User: What surface does this minibinder cover on its target, a sigma factor-like helix-turn-helix DNA-binding protein from Fusobacterium?

Target: MATQEHKRNKYKDEKEIFEIYRKYSKRIKILLKRLNNPILIKGYSYDKLGTSGFQEVKSDIERISDLRSRIINDINRCEEFIYRVDSAIELLKDNKYYDVIKFRFIEGKTLEETAEELQVSTTTVNKAENELLKELRLHFKIQNFRYF

Starting binder: SDEDDAFVERVADLYDEIWDVLESGDASPEMLARLRDLNARNNALLLEAEQSGFLAKFLRASRRLQRGIDSVLDEMEAALAENR

A model of the two together, with the target as the first chain:
Amino acid sequence: MATQEHKRNKYKDEKEIFEIYRKYSKRIKILLKRLNNPILIKGYSYDKLGTSGFQEVKSDIERISDLRSRIINDINRCEEFIYRVDSAIELLKDNKYYDVIKFRFIEGKTLEETAEELQVSTTTVNKAENELLKELRLHFKIQNFRYF
Amino acid sequence: SDEDDAFVERVADLYDEIWDVLESGDASPEMLARLRDLNARNNALLLEAEQSGFLAKFLRASRRLQRGIDSVLDEMEAALAENR
């Protein structure tokens, strides 16, 4: 007999892509704020960029410029991921239940919140979600969303 | 359906192999031959899906992206020819 965990894991990879999508969306906002505040820029870790981080002393201006460039590169990588997800979901835009993806995975709403927004049952939302995720699996594979 | 799910997994597995080759950074004649074989298997699989009417929306999206894979193959062939 299949367990509830087994059923919930069917589209685990696709749901994880959307978890990353939401995390990167939030990360971009944080990183943009850091670009406009030198104190917040200095809190950005060289270790997260893979730099073996010993350098002789640089002026604060040179350090801030280097850190700014690394933050911009991190933003660009997050934006590229978001663009690829948006491109994949755009292929579904003619589906009657397209907004299920938006509410459930882009905005992170619950099944109940999504059902209320769409004026349907939660069973209808869950069934639509599973059919959309099945097609998304193929689109994600075509675009190489095997990630991390 | 279970048959649709099985076909989706065949397609997903094939594309994982294609991306393994594309991400390897290996442009050797051996890897070019492997990518050609994978592309031929992809084309046969898409023809199978088209003839059965399976996942019509997927077929349209897949054909659009398939031309990108052909372009990668052309670039690899050109690069190997220049390095001869």

Advisor: It covers a helical stretch of the target and the loop that follows. There, hydrophobic L138 and I142 lie among positively charged K134, R137, K141 and R146, with K10 nearby. The binder's first helix runs along this patch, and its third helix reaches L138 and I142. All structures and outcomes here are predicted, not measured.

User: The starting design is the first parent. What does A12F/E23Y do to it?

Advisor: In the first helix, A12 rests against target K141, while E23 hydrogen-bonds to N144 and pairs with R146. The variant ranks worse, with no reliable binding pose. A ring may crowd position 12, or the lost charge pair may matter.

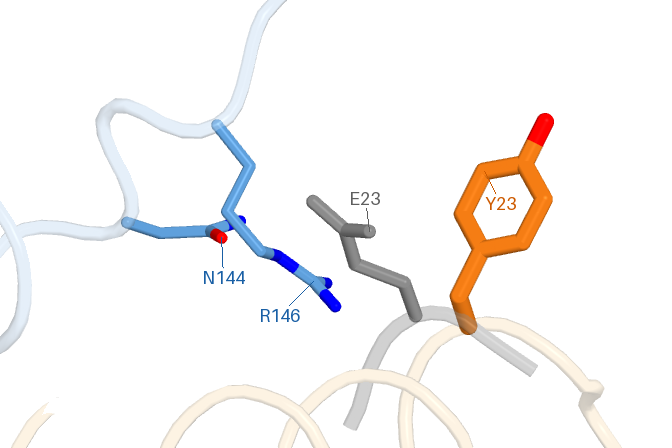
E23Y overlaid on the parent's pose near target N144 and R146, with the old side chain gray, the new one orange and target residues blue. Dashes in these pictures mark polar contacts in a single prediction; the text goes by what most predictions agree on, which may be fewer bonds.

User: How about S1M/E9R?

Advisor: S1, at the binder's tip, grazes target K134, and E9 forms a salt bridge with R137. This pair is predicted to destabilize the complex, leaving its geometry uncertain. Arginine at 9 would face another positive charge, a plausible cause.

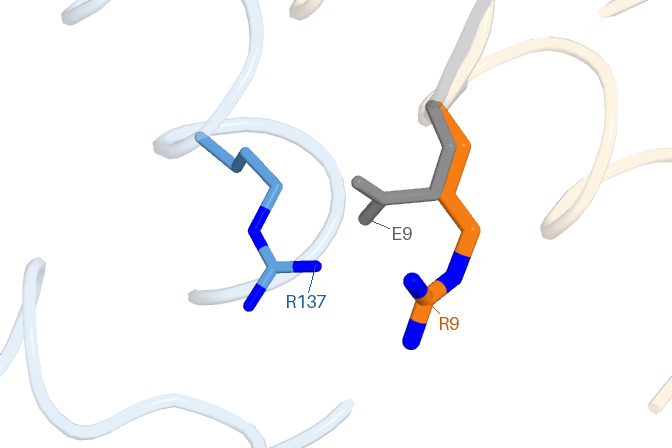
E9R overlaid on the parent's pose beside target R137.

User: What happens with W19Q/A61Q?

Advisor: W19 hydrogen-bonds to the backbone of target K141 and lies against N144; A61, in the third helix, has no steady partner. The trial scores below the parent and yields no trustworthy pose. Glutamine can donate a hydrogen bond but probably cannot replace tryptophan's broad surface.

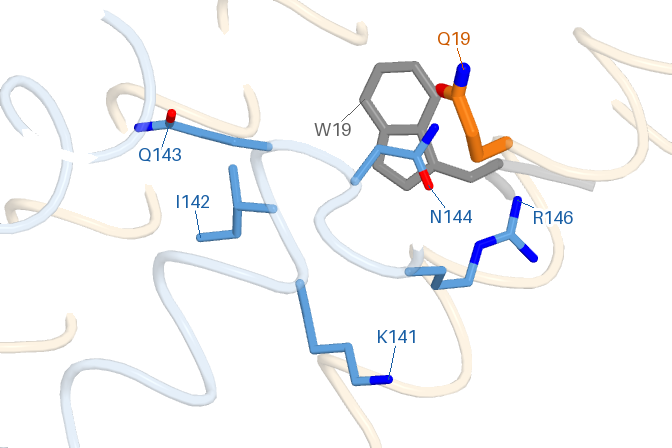
W19Q overlaid on the parent's pose near target K141, N144 and R146.

User: And D5E/F58R/S62T?

Advisor: D5 pairs with target K10 and K134, F58 covers L138 and I142, and S62 just reaches I142. Together the mutations rank worse, and the binder has no dependable placement. Putting a charge against hydrophobic residues at 58 looks costliest, though nothing isolates it.

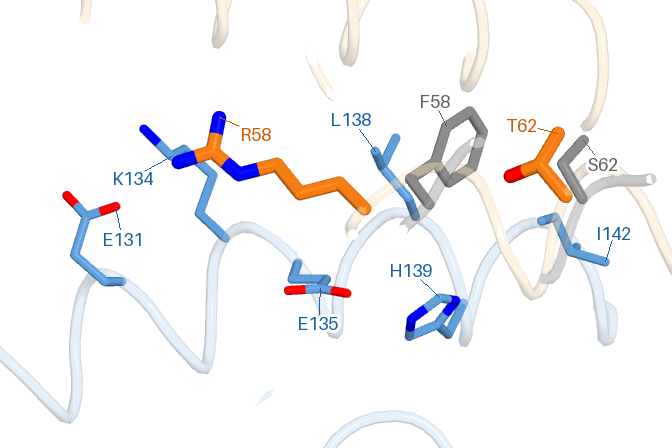
F58R and S62T overlaid on the parent's pose near target L138, H139 and I142.

User: Where does S1D/D16R land?

Advisor: S1 only brushes the target, whereas D16 forms a salt bridge with K141 and a backbone hydrogen bond with R146. The variant lands below the parent, without a credible pose. Reversing the charge between those basic residues probably brings repulsion.

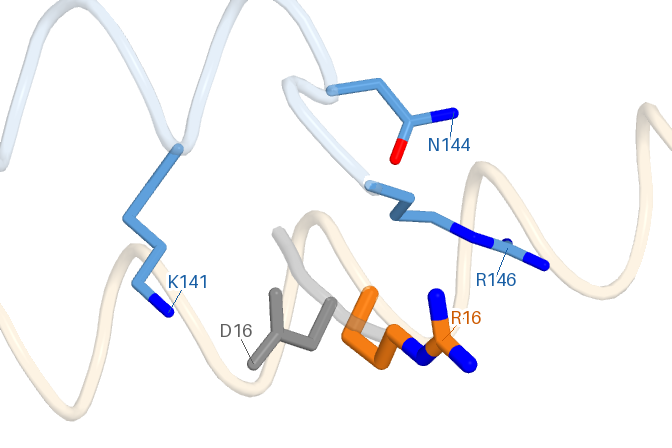
D16R near target K141, N144 and R146.

User: What about V8I/D20Y?

Advisor: V8 nestles against target K134 and L138, and D20 pairs with R146. The combination is predicted to destabilize the complex, and no clear arrangement emerges. Isoleucine may overfill its space, or tyrosine may suit the arginine poorly.

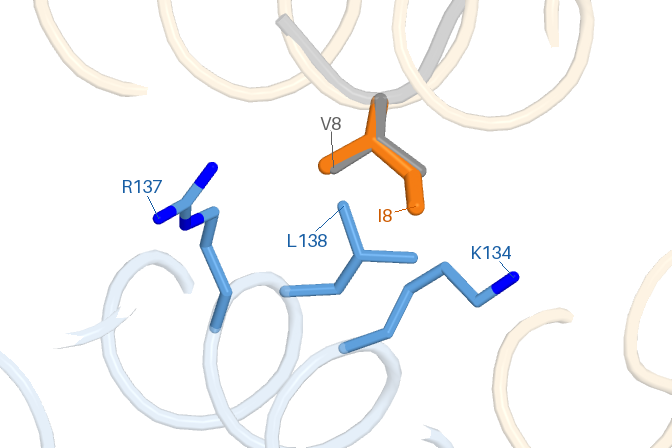
V8I beside target K134, R137 and L138.

User: How does A12L/L65M fare?

Advisor: A12 contacts target K141, and L65, in the third helix, contacts I142. It ranks worse, with the docking unresolved. Both replacements stay hydrophobic, so shape is the likelier issue; as with phenylalanine, position 12 may lack room.

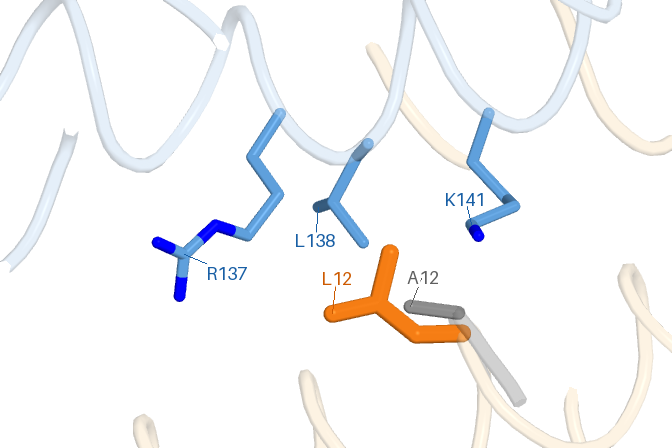
A12L among target R137, L138 and K141.

User: And V11I/D20N?

Advisor: V11 touches target L138, and D20 has its salt bridge to R146. This trial scores about level with the parent, which stays in place. I11 still meets L138, and N20 hydrogen-bonds to R146. A small polar group apparently can stand in for the charge at 20.

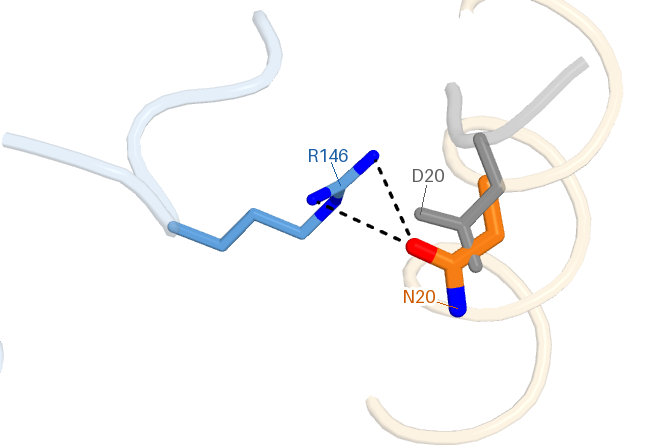
D20N beside target R146.

User: What comes of D16Y/W19Y?

Advisor: Both parent residues engage target K141, D16 through its charge and W19 through a hydrogen bond to the backbone. The double tyrosine ranks worse and has no convincing pose. Tyrosine lacks the acid's charge and places its donor differently from tryptophan, so either change could be responsible.

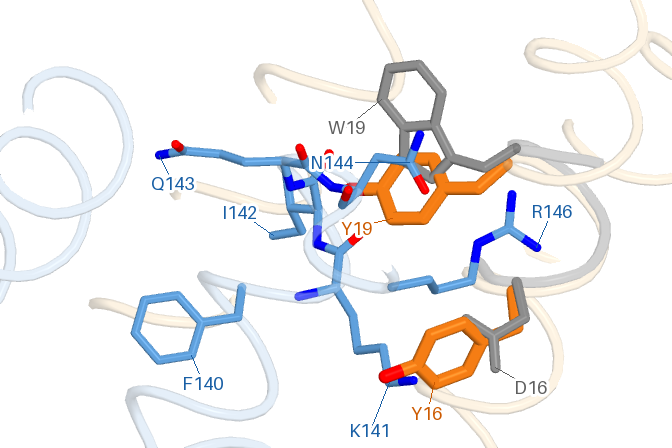
W19Y and D16Y overlaid on the parent's pose near target K141, N144 and R146.

User: What does D4N/D5H/D20F do?

Advisor: D4 skims target K134, D5 bridges to K10 and K134, and D20 pairs with R146. The variant scores below the parent, its position on the target uncertain. Removing so much negative charge probably weakens the expected attraction to this basic surface.

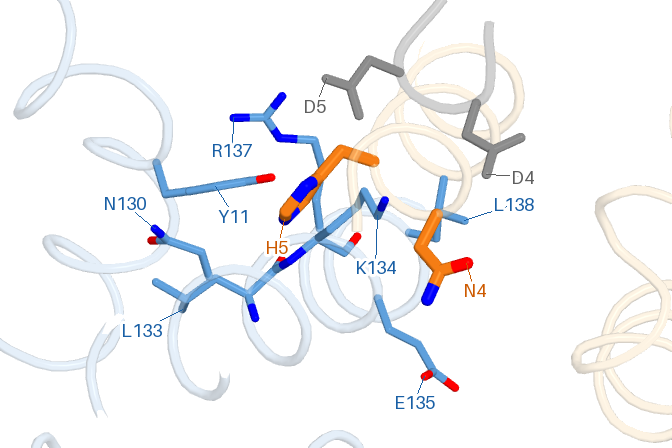
D5H and D4N overlaid on the parent's pose near target K134 and R137.

User: How about L55M/K57S?

Advisor: L55, in the loop before the third helix, grazes target L138, and K57 lightly touches D94 and E135. The pair is predicted to stabilize the complex and becomes the parent. M55 now brushes E135, S57 brushes L91 and H139, and binder A61 gains contact with I142. Dropping a long, positive side chain may let the helix settle differently, but such light contacts explain little.

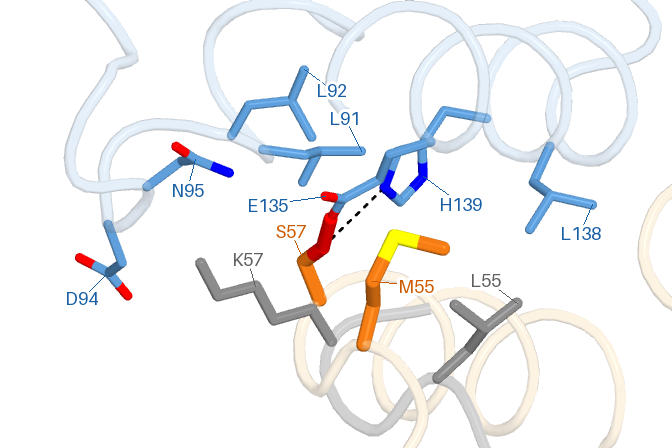
K57S and L55M near target L91, E135, L138 and H139.

User: On that parent, what does D5L/F58M give?

Advisor: Here D5 pairs with target K10, and F58 lies across L138 and I142. The result ranks far worse, with no reliable pose. A salt bridge and an aromatic ring go together, and flexible methionine may be a poor substitute for the ring.

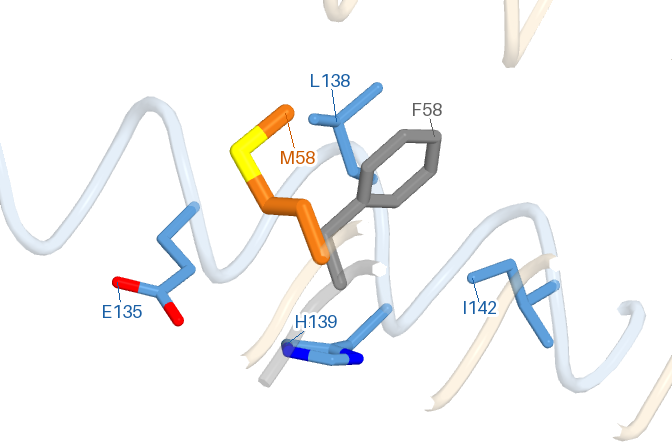
F58M overlaid on the parent's pose near target L138 and I142.

User: And F58W/A61P?

Advisor: F58 contacts target L138 and I142, and A61 also meets I142. This variant scores above the parent and replaces it. W58 sits against L138, P61 reaches L91, and binder L65 regains contact with I142. The larger ring and the proline may reseat the third helix favorably, although proline often strains helices and neither mutation is tested alone.

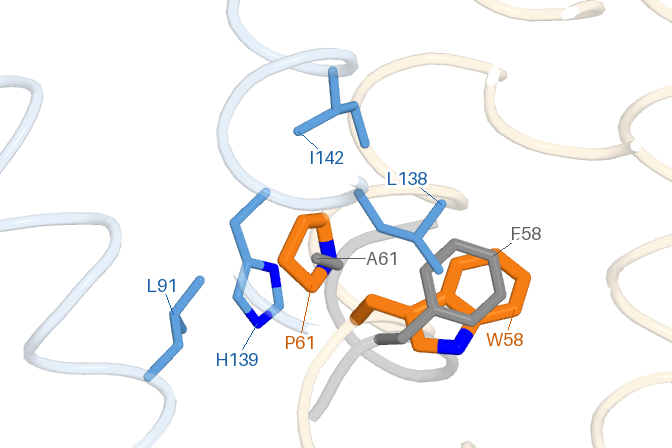
F58W and A61P near target L91, L138, H139 and I142.

User: What happens with A12V/W58R?

Advisor: A12 now lies against target R137 and K141, and W58 against L138. The mutations are predicted to destabilize the complex severely, and no pose is dependable. Both echo earlier trials, suggesting crowding at 12, a misplaced charge at 58, or both.

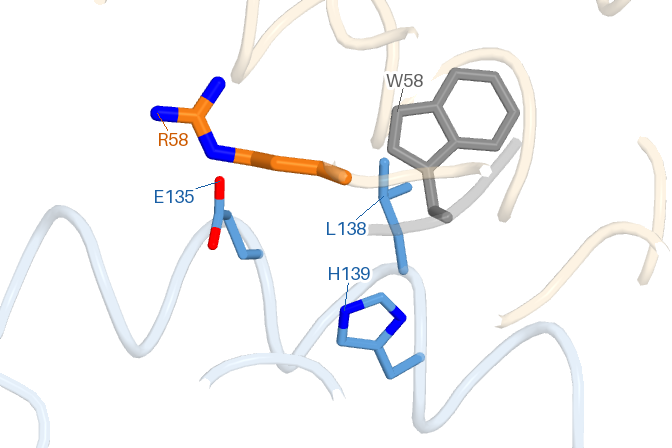
W58R overlaid on the parent's pose near target E135, L138 and H139.

User: How does E23N/M31Q/L65F compare?

Advisor: E23 hydrogen-bonds to target N144 and pairs with R146, M31 in the second helix has no steady target contact, and L65 touches I142. The trial ranks better and is carried forward. N23 keeps the N144 bond and leans on Y147, F65 stays on I142, and Q31 still has no steady partner. Binder D16 gains a salt bridge to R146, while W19 adds I142 and Y147. A shorter side chain at 23 may let the target's loop fit closer, but the credit cannot be divided.

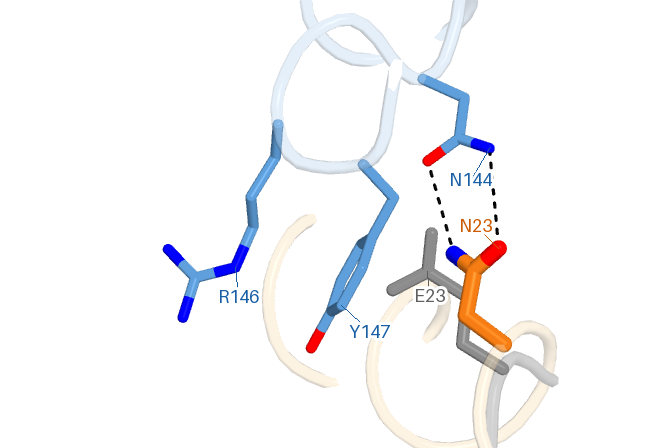
E23N beside target N144, R146 and Y147.

User: What about S1Y/M55D?

Advisor: S1 glances off target K134, while M55 by now rests on E135 and L138. The variant scores far below the parent and lacks a credible pose. Aspartate would sit beside an acid and a leucine, which probably suits neither.

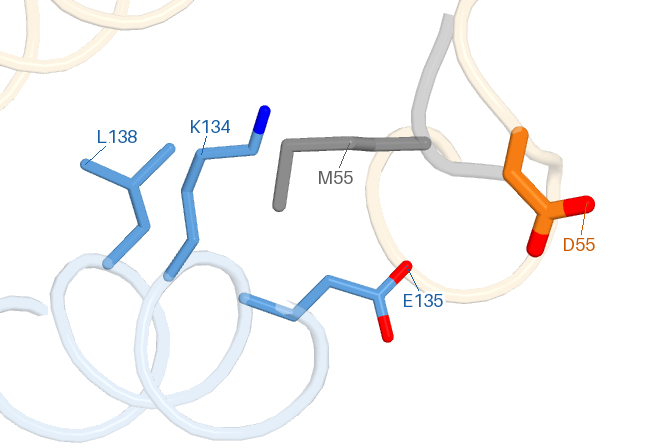
M55D near target K134, E135 and L138.

User: And D5S/F65Q?

Advisor: D5 pairs with target K10 and K134, and F65 covers I142. It ranks far worse. S5 only grazes K134, and Q65 hydrogen-bonds to the I142 backbone. Binder W19 picks up Q143 but loses Y147, D20 loses its hydrogen bond to Y147, and D16 no longer lies against R146. The new polar contact seemingly cannot repay the lost salt bridges and hydrophobic cover.

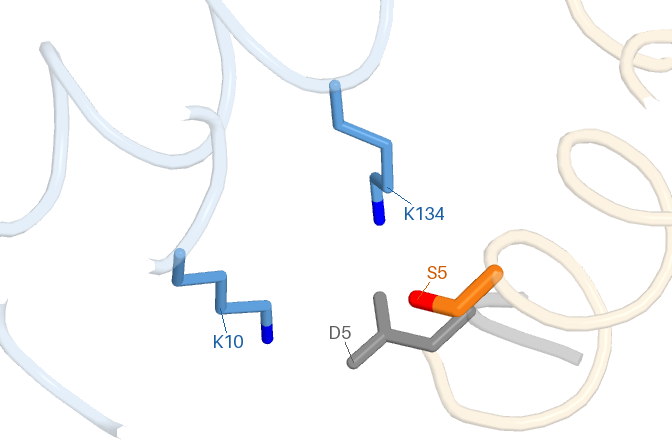
D5S beside target K10 and K134.

User: Which design is best overall?

Advisor: The one carrying E23N/M31Q/L55M/K57S/F58W/A61P/L65F. It ranks far better than the start, and its predicted interface is confident.

Final binder: SDEDDAFVERVADLYDEIWDVLNSGDASPEQLARLRDLNARNNALLLEAEQSGFMASWLRPSRRFQRGIDSVLDEMEAALAENR

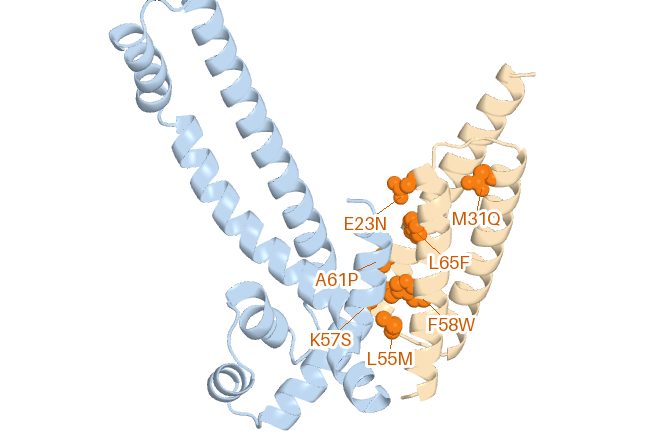
The whole final complex, with the target pale blue, the binder pale orange and side chains that differ from the start as orange spheres.

User: What does this target want from a binder?

Advisor: The predictions favor acids along the first helix, facing the target's positive charges: D5 for K10 and K134, E9 for R137, and D16 for K141 and R146. Position 20 appears to accept aspartate or asparagine. Between these, binder V8 and V11 meet L138, a small A12 fits against K141, and Y15 covers K141 and I142. At the target's loop, W19 supplies a broad ring and a hydrogen bond to the K141 backbone, while N23 engages N144 and Y147.

Around the third helix, the models favor hydrophobic cover: binder M55 and W58 on L138, P61 on L91 and F65 on I142, with a small polar S57 hydrogen-bonding to E135.

They disfavor reversing the acids at 9 and 16, replacing D5 or W19, enlarging A12, putting rings at 20, and placing charged or polar side chains at 55, 58 or 65. Every trial combines mutations, so each of these preferences remains an inference.